The target is an AsnC family transcriptional regulator from Ahrensia, possibly a single domain of it.

Target sequence: MQCVFVQIRCKPGTGYEVADEIAKREIHSELYSTSGDYDLLMKMYLAEDKDIGKFINDHVLDIKGIERTYTTLTFKAF

Starting antibody Fv, numbered sequentially along each chain: VH: EVQLVESGGGLVKPGGSLKLSCAASGFTFSKRDMSWVRQTPEKRLELVAHIDYDGSSTYYPDTVKGRFTISRDNAKNTLYLQMSSLKSEDTAMYYCTRLYGYTFYVGYWGQGTTLTVSS VL: DIVMTQSHKFMSTSVGDRVSITCKASQDVEDFLAWYQQRPGQSPKLLIYSASNRFTGVPDRFTGSGSGTDFTFTISSVQAEDLAVYYCQQSYTELLTFGGGTKLEIK

The two are predicted to dock like this:
């Protein structure tokens, strides 16, 4: 399994609706609202052979209210 | 509510073929990875086949590889298992399953359909 | 393949008792471990995922612990409806594998 963090910027006033849709889709392992340039931080796991870019495009970017995402790959948990 | 309803089980002679179907509802089928899991008469649970949400990848254990084919029709919300060259060891209850998220935890199970391969 | 071993096929208990069921993986599976309940005549149900997280609607009396190769599933106070077979399963790879099951019986 690979661990991926996704920061999500939402259109004004849509943060809770985006978070609710992520939960309904069962995408996240953890999901937080955050301060700064992004509104949500999502931790998720994918199988080692899955294309992360395709997955984000297919399952995240079509959620109404998302303006953009920023994906961070991880290599090791300490 | 997630619903998975299997059909197509029955009695087949060794060497025969059978196709199982699973009707899915209560979720966006085309966005979910799916699997078939079987339970033998000895109550062991075994993965039979796995298919990605868009059909791009499939996985099979060696025990069925080359004999079984998983497929899906996302327009019909239906999962399939084509089985050929059946053996007595394939006698089992076959469950249609949906994985939890995009992991390999089996989050949702149908009621199952029974295959009996009579030797 | 990753072999999952449940050393006890049967365990006897009484309503109200604490019971623990063990599972051992043949290799390190980190915390990618699930527990399932199968009551007589029913399909399996996911109870625990990621070694310790309860699935939706699962009562607090069901807990899981462990990581790596050694895992434990605990029922803190057994109820009559908990009579079932319990399976562990590794989710570390796409070729997921199950333990042999442990049948919980009430004497």
């Amino acid at each position: 399994m690979q661990c991926v963090f996704v920061q999500i910027r939402c259109k004004p006033g849509t943060g809770y609706e985006v978070a609710d849709e992520i939960a309904k889709r069962e995408i996240h392992s953890e999901l937080y609202s955050t301060s700064g340039d992004y509104d949500l931080l999502m931790k998720m796991y994918l199988a080692e052979d899955k294309d992360i870019g395709k997955f984000i495009n297919d399952h995240v970017l079509d959620i109404k209210g998302i303006e953009r995402t920023y994906t961070t790959l991880t290599f090791k948990a300490f | 509510e997630v619903q998975l309803v299997e059909s197509g089980g029955g009695l087949v002679k060794p060497g025969g073929s059978l196709k199982l179907s699973c009707a899915a509802s209560g979720f966006t089928f085309s966005k979910r990875d799916m699997s078939w899991v079987r339970q033998t008469p000895e109550k062991r649970l075994e993965l039979v086949a796995h298919i990605d949400y868009d059909g791009s990848s499939t996985y099979y254990p060696d025990t069925v590889k080359g004999r079984f084919t998983i497929s899906r029709d996302n327009a019909k919300n239906t999962l399939y298992l084509q089985m050929s060259s059946l053996k007595s060891e394939d006698t089992a209850m076959y469950y249609c399953t949906r994985l939890y998220g995009y992991t390999f935890y089996v989050g949702y199970w149908g009621q199952g359909t029974t295959l009996t391969v009579s030797s | 393949d990753i072999v999952m071993t449940q050393s006890h096929k049967f365990m006897s208990t009484s309503v109200g008792d604490r019971v623990s069921i063990t599972c051992k993986a043949s290799q390190d599976v980190e915390d990618f471990l699930a527990w399932y309940q199968q009551r007589p005549g029913q399909s399996p149900k996911l109870l625990i995922y990621s070694a310790s997280n309860r699935f939706t609607g699962v009562p607090d009396r069901f807990t899981g612990s462990g990581s790596g190769t050694d895992f434990t599933f605990t029922i803190s106070s057994v109820q009559a409806e908990d009579l079932a077979v319990y399976y562990c399963q590794q989710s570390y790879t796409e070729l997921l594998t199950f333990g042999g099951g442990t049948k919980l019986e009430i004497k």

All structures and outcomes here come from a computer model, so real binding may differ.

## Heavy 53 and light 92

The first variant changes heavy tyrosine 53 to isoleucine and light tyrosine 92 to arginine. Heavy Tyr53, in CDR-H2, hydrogen bonds to target Asp58 and rests against Asp58 and His59, while light Tyr92 only grazes target Met1.

The variant is inferior by the score, and the starting design stays. The model cannot place the complex reliably, so there are no new contacts to interpret.

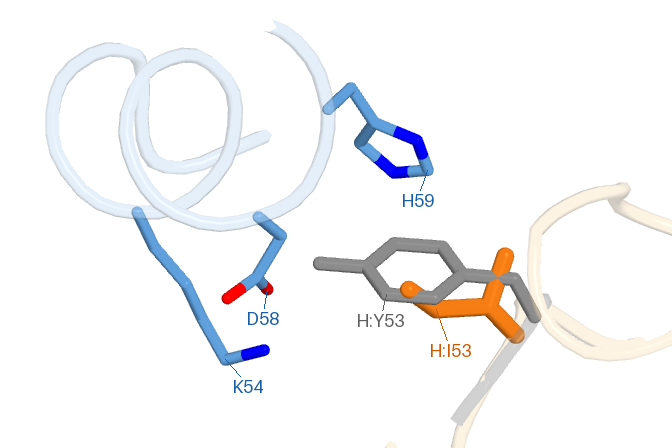
Heavy tyrosine 53 to isoleucine near target Lys54, Asp58 and His59, with the old side chain gray, the new one orange and target residues blue. Here and below, any dashes link polar atoms that lie close in one sampled model; some don't hold up in repeat predictions, and the text doesn't count them.

## Heavy 32 and 102

Heavy arginine 32 goes to lysine and heavy tyrosine 102 to isoleucine. Arg32, in CDR-H1, lies against target Arg25 and hydrogen bonds to its backbone. Tyr102, in CDR-H3, contacts target Ile27, Phe55 and His59, with a hydrogen bond to the last.

The pair is predicted to improve binding and is carried forward. Lys32 keeps the backbone bond, and Ile102 nestles among target Ile27, Met44, Tyr45, Leu46 and Phe55. That greasy patch plausibly suits isoleucine, though either substitution could be responsible.

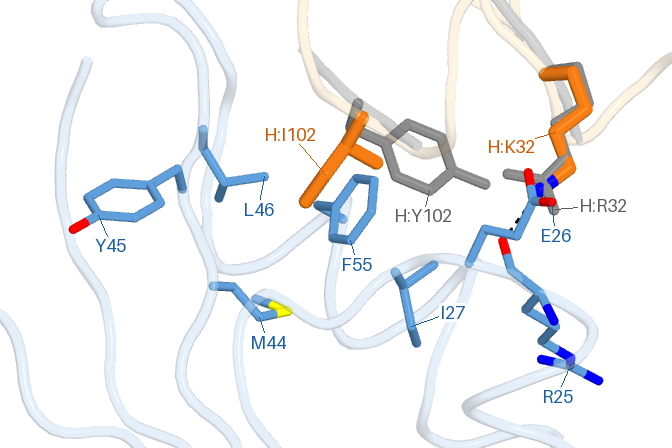
Heavy tyrosine 102 to isoleucine and arginine 32 to lysine, with target Arg25, Ile27, Leu46 and Phe55.

## Heavy 102 and 104

Next, heavy isoleucine 102 becomes tryptophan and heavy phenylalanine 104 becomes methionine. Ile102 occupies the hydrophobic patch, and Phe104 leans on target Met1 and Ala47.

The score is essentially unchanged, and neither is kept. Trp102 reaches target Leu46, Lys50, Phe55 and His59, while Met104 only brushes Met1. Gains and losses may cancel.

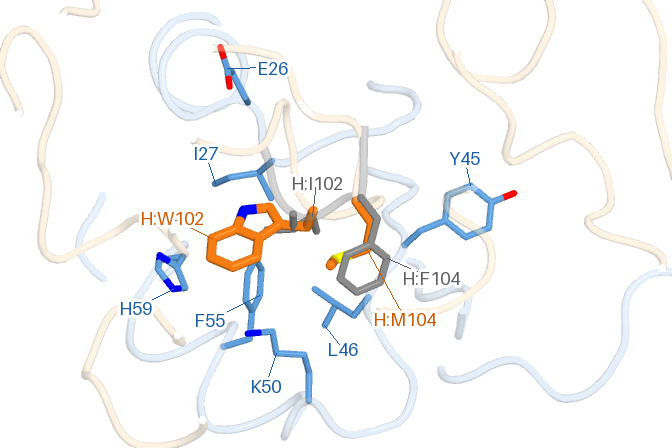
Heavy isoleucine 102 to tryptophan and phenylalanine 104 to methionine, with target Leu46, Lys50, Phe55 and His59.

## Heavy 57 and 100

This variant takes heavy serine 57 to alanine and heavy tyrosine 100 to glutamate. Ser57 skims target Asp49, and Tyr100 sits against target Glu26.

Predicted binding is about the same, so the best design so far stands. Ala57 grazes target Lys50. Glu100 puts a negative charge beside Glu26, which loses its bonds to heavy Arg98 and Tyr108. The contacts do not explain why this costs so little.

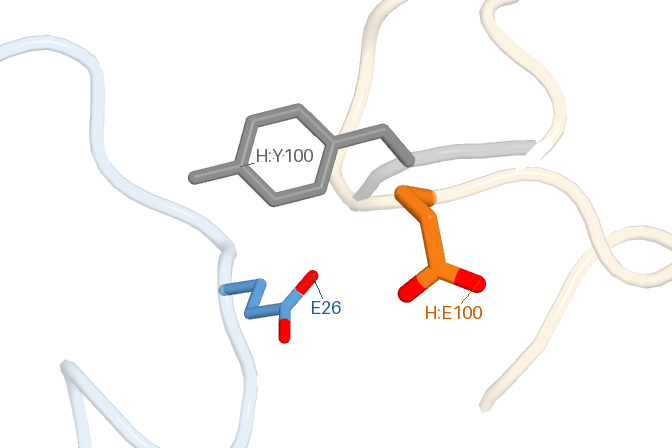
Heavy tyrosine 100 to glutamate beside target Glu26.

## Heavy 53

Heavy tyrosine 53, which contacts target Asp58 and His59, changes to serine.

On its own, this substitution is predicted to impair binding, and it is dropped. Ser53 hardly reaches His59 and makes no bond to Asp58. Serine still has a hydroxyl, so tyrosine's length and broad ring are probably what suit this target helix.

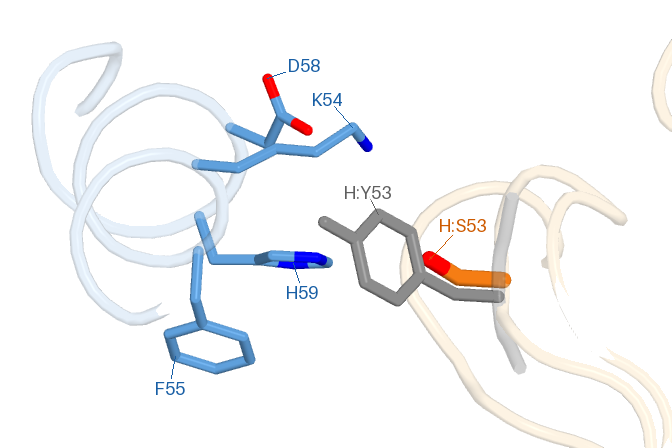
Heavy tyrosine 53 to serine, with target Lys54, Phe55, Asp58 and His59.

## Heavy 101

Here heavy glycine 101 becomes glutamine. The glycine, in CDR-H3, makes only glancing contact with target Arg25 and Glu26.

The variant is superior by the score and becomes the best design so far. Gln101 lies against target Ile27, Phe55 and His59, probably filling space that glycine leaves empty. The gain comes even though heavy Asp33 loses its salt bridge to target Lys50.

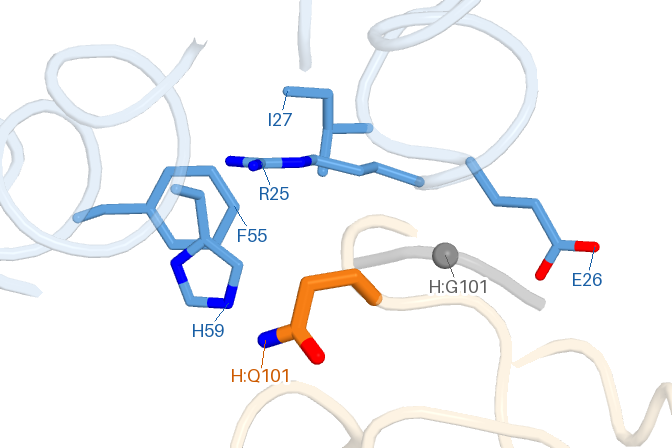
Heavy glycine 101 to glutamine, with target Ile27, Phe55 and His59.

## Heavy 102 and 103

Heavy isoleucine 102 changes to histidine and heavy threonine 103 to methionine. Ile102 now touches target Ile27, His28, Met44 and Phe55, while Thr103 just skims target Met1.

Binding is predicted to improve, and both are kept. His102 rests on Phe55, and Met103 reaches Met1 and target Tyr45. Heavy Gln101 gains a hydrogen bond to the His28 backbone, and heavy Asp33 regains target Lys50. Methionine's long nonpolar chain seems a good match for its neighbours, but the credit cannot be divided.

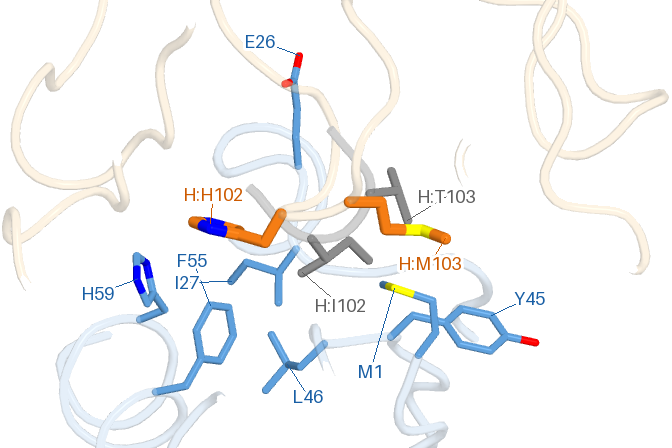
Heavy isoleucine 102 to histidine and threonine 103 to methionine, with target Met1, Tyr45 and Phe55.

## Heavy 33 and 108

The substitutions are heavy aspartate 33 to asparagine and heavy tyrosine 108 to aspartate. Asp33 forms a salt bridge with target Lys50, and Tyr108 lies against target Glu26 and hydrogen bonds to it.

This variant is far inferior by the score and is discarded. Neither new residue holds a lasting contact, and heavy His102 and Met103 lose their packing. Both of the old bonds have lapsed before without a net penalty, so the wider disturbance of CDR-H3 may matter more.

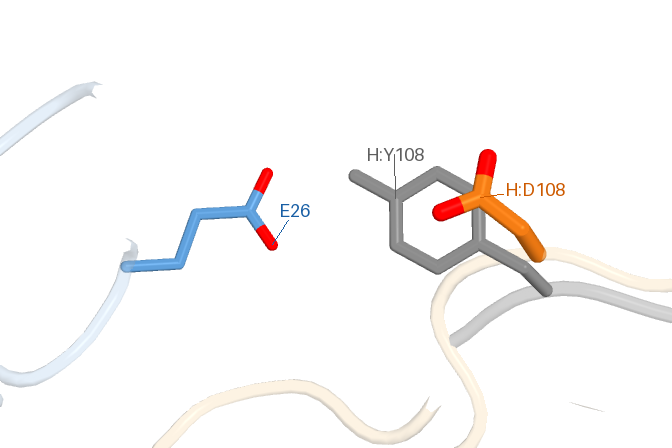
Heavy tyrosine 108 to aspartate, with target Glu26.

## Heavy 28

Heavy threonine 28, a CDR-H1 residue with no consistent target contact, becomes aspartate.

The score hardly moves, and threonine stays. Asp28 also finds no partner, so its charge probably has little to act on.

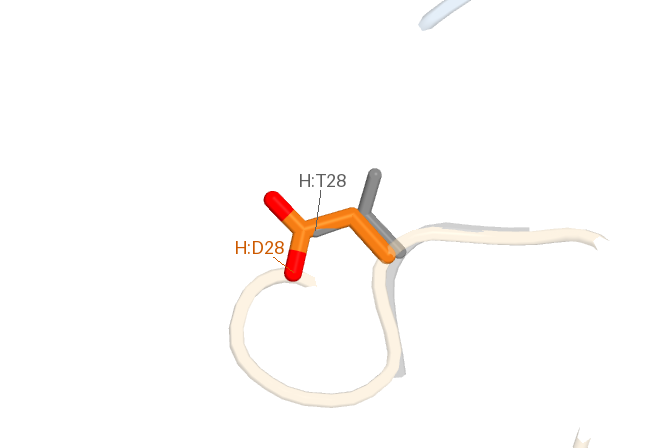
Heavy threonine 28 to aspartate, with no target residue close enough to draw.

## Heavy 32 and 102 again

Heavy lysine 32 and heavy histidine 102 both go to tyrosine. Lys32 hydrogen bonds to the backbone of target Arg25, and His102 sits on target Phe55.

The pair is predicted to impair binding greatly and is rejected. Tyr32 bonds to the backbone of target Lys24 instead, and Tyr102 moves to target Ile27 and His28. Heavy Gln101, Met103 and Tyr108 each lose a contact, suggesting that one or both larger rings displace CDR-H3.

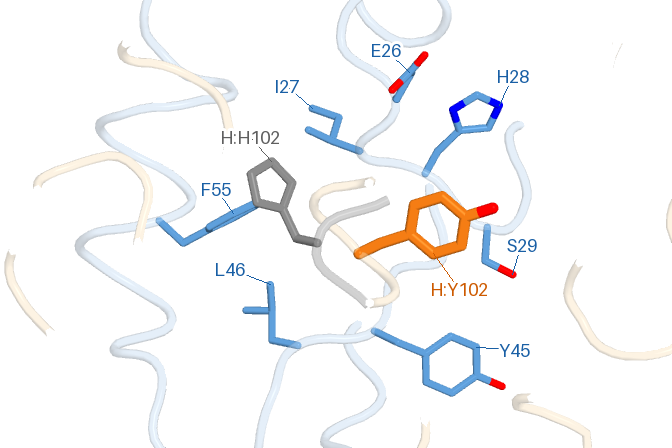
Heavy histidine 102 to tyrosine, with target Ile27, His28 and Phe55.

## Light 55

Light phenylalanine 55 changes to leucine. This CDR-L2 residue does not regularly touch the target.

The variant is inferior by the score, so phenylalanine remains. Leu55 makes no lasting contact either, and the interface offers no explanation.

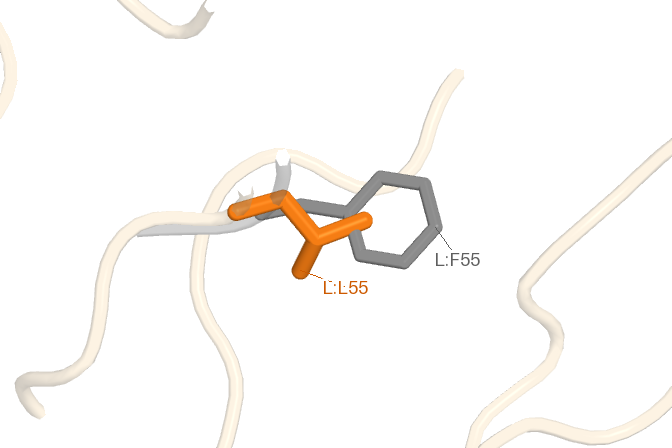
Light phenylalanine 55 to leucine, with no target residue near enough to show.

## Heavy 53 and 102

Heavy tyrosine 53 becomes glutamate and heavy histidine 102 becomes phenylalanine. Tyr53 engages target Asp58 and His59, and His102 contacts target Phe55.

Predicted binding is impaired, and neither is adopted. Phe102 touches target Ile27, Phe55 and His59. Glu53 hydrogen bonds to His59 but gives up Asp58, and salt bridges from heavy Lys31 to target Asp62 and heavy Asp52 to target Lys50 disappear. Losing Tyr53 is a likely cause, given the serine result.

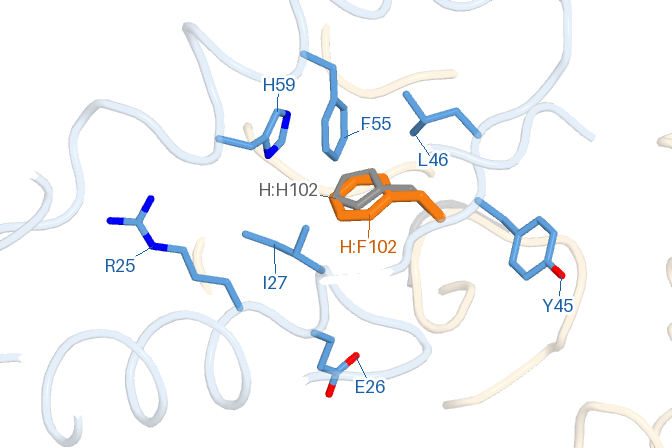
Heavy histidine 102 to phenylalanine, with target Ile27, Phe55 and His59.

## Heavy 53 and light 32

This variant combines heavy tyrosine 53 to threonine with light phenylalanine 32 to leucine. Tyr53 lies on target Asp58 and His59, and Phe32, in CDR-L1, on target Met1 and Tyr45.

It is inferior by a wide margin in the score and is set aside. Leu32 keeps both partners, but Thr53 falls out of contact and heavy Asp54 loses its salt bridge to target Lys54. This again points to Tyr53, although the leucine may contribute.

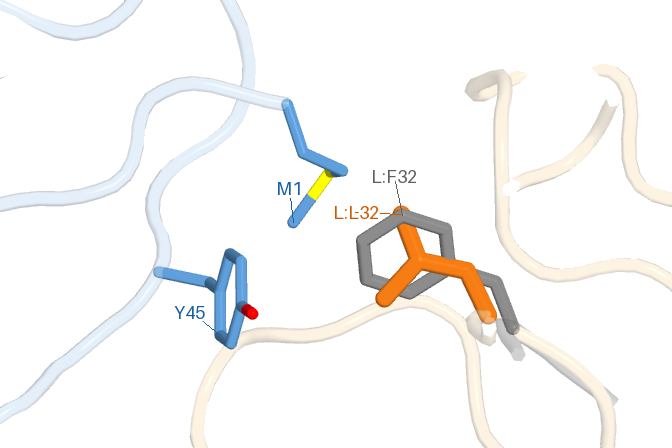
Light phenylalanine 32 to leucine, with target Met1 and Tyr45.

## Heavy 55

Heavy glycine 55, in CDR-H2 and without a persistent target contact, goes to serine.

No real change in binding is predicted, and glycine is retained. Ser55 also stays clear of the target, and the loop apparently tolerates it.

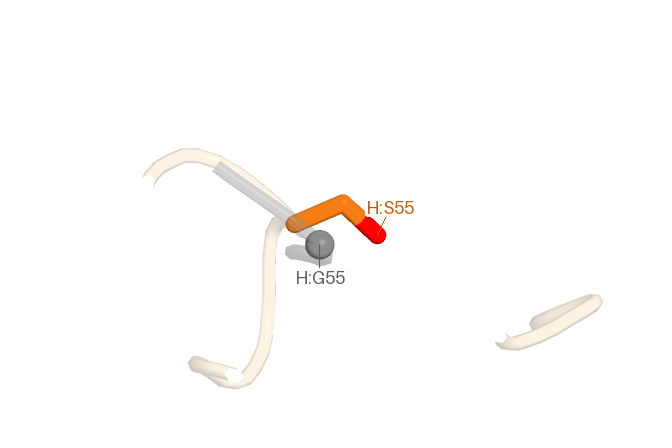
Heavy glycine 55 to serine, with no target residue within drawing range.

## Heavy 101 and 103

Heavy glutamine 101 changes to lysine, and heavy methionine 103 returns to threonine. Gln101 hydrogen bonds to the backbone of target His28, while Met103 spans target Met1 and Tyr45.

By the score the variant is inferior, so the best design so far holds. Lys101 keeps the backbone bond and lies against target Glu26, but Thr103 reaches only Met1. Losing Tyr45 may be the cost, though the lysine cannot be ruled out.

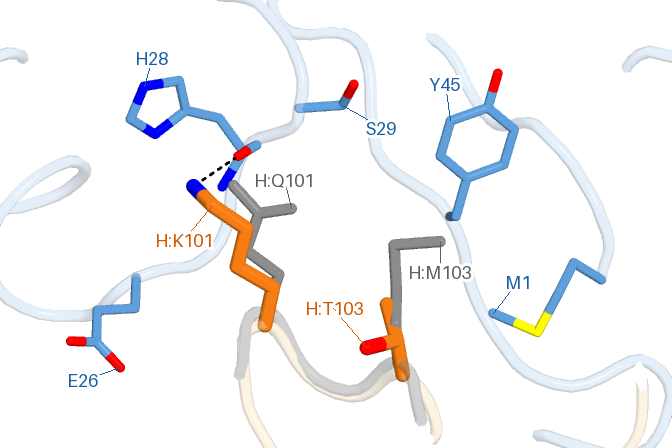
Heavy glutamine 101 to lysine and methionine 103 to threonine, with target Met1, Glu26, His28 and Tyr45.

## Heavy 31 and 100

Heavy lysine 31 becomes tyrosine and heavy tyrosine 100 becomes lysine. Lys31 forms a salt bridge with target Asp62, bonds to the Asp58 backbone and touches His59, despite the like charge of nearby target Arg25. Tyr100 rests against target Glu26.

A large impairment of binding is predicted, and the pair is dropped. Tyr31 still touches His59 but makes only a hydrogen bond to Asp62. Lys100 scarcely meets Glu26, and heavy Asp33, Gln101 and Tyr108 lose bonds. Since an earlier variant tolerates losing Tyr100, Lys31 may be the greater loss.

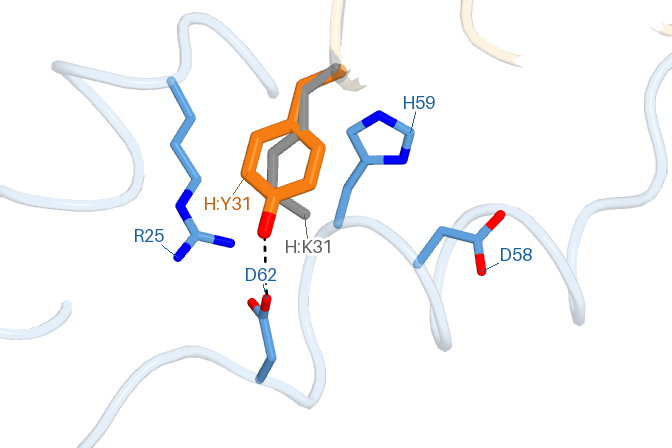
Heavy lysine 31 to tyrosine, with target Arg25, Asp58, His59 and Asp62.

## Heavy 52 and light 49

Heavy aspartate 52 goes to phenylalanine and light tyrosine 49 to tryptophan. Asp52, in CDR-H2, forms a salt bridge with target Lys50, while the framework residue Tyr49 has no stable target contact.

The variant is superior by the score, and both are kept. Phe52 lies across target Ala47, Asp49 and Lys50, heavy Ser57 gains a hydrogen bond to Asp49, and Trp49 grazes target Ser29. With heavy Asp33 still pairing with Lys50, a ring covering this loop may be worth more than another acid, though the tryptophan could also help.

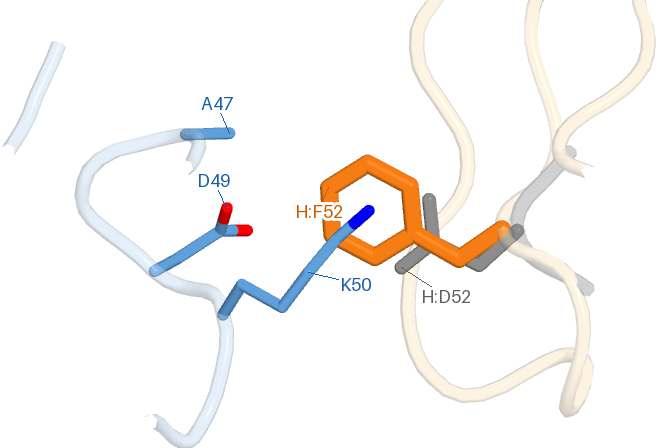
Heavy aspartate 52 to phenylalanine, with target Ala47, Asp49 and Lys50.

## What this target wants

That last variant is the best overall, far superior to the start by the score and with a confidently predicted interface. It carries heavy Lys32, Phe52, Gln101, His102 and Met103, plus light Trp49.

Final design: VH: EVQLVESGGGLVKPGGSLKLSCAASGFTFSKKDMSWVRQTPEKRLELVAHIFYDGSSTYYPDTVKGRFTISRDNAKNTLYLQMSSLKSEDTAMYYCTRLYQHMFYVGYWGQGTTLTVSS VL: DIVMTQSHKFMSTSVGDRVSITCKASQDVEDFLAWYQQRPGQSPKLLIWSASNRFTGVPDRFTGSGSGTDFTFTISSVQAEDLAVYYCQQSYTELLTFGGGTKLEIK

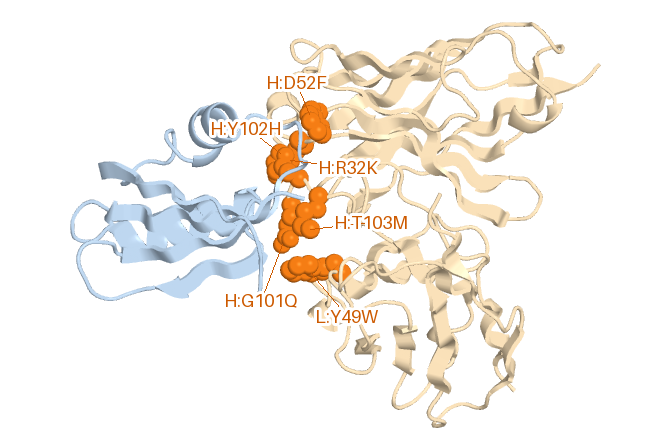
The final complex, with the target pale blue, the binder pale orange and side chains that differ from the start as orange spheres.

The clearest predicted preferences are tyrosine at heavy 53, against target Asp58 and His59, and glutamine over glycine at heavy 101, which ends up beside target Glu26 and His28. Each has support from a single substitution.

On evidence from paired changes, the predictions favor histidine at heavy 102 against target Phe55 and His59, and a long nonpolar side chain at heavy 103 to cover target Met1 and Tyr45 alongside heavy Phe104 and light Phe32. They also favor an aromatic ring at heavy 52, over target Ala47, Asp49 and Lys50.

Polar contacts complete the modelled interface. Heavy Lys31 pairs with target Asp62, heavy Asp33 with target Lys50, and heavy Asp54 with target Lys54. Heavy Lys32 holds the target Arg25 backbone, while heavy Arg98, Tyr100 and Tyr108 surround target Glu26.

The predictions argue against shrinking heavy Tyr53, against tyrosines at heavy 32 and 102 together, and against paired changes that remove heavy Lys31 and Tyr100 or heavy Asp33 and Tyr108. They also favor keeping light Phe55, even though it makes no lasting contact with the target.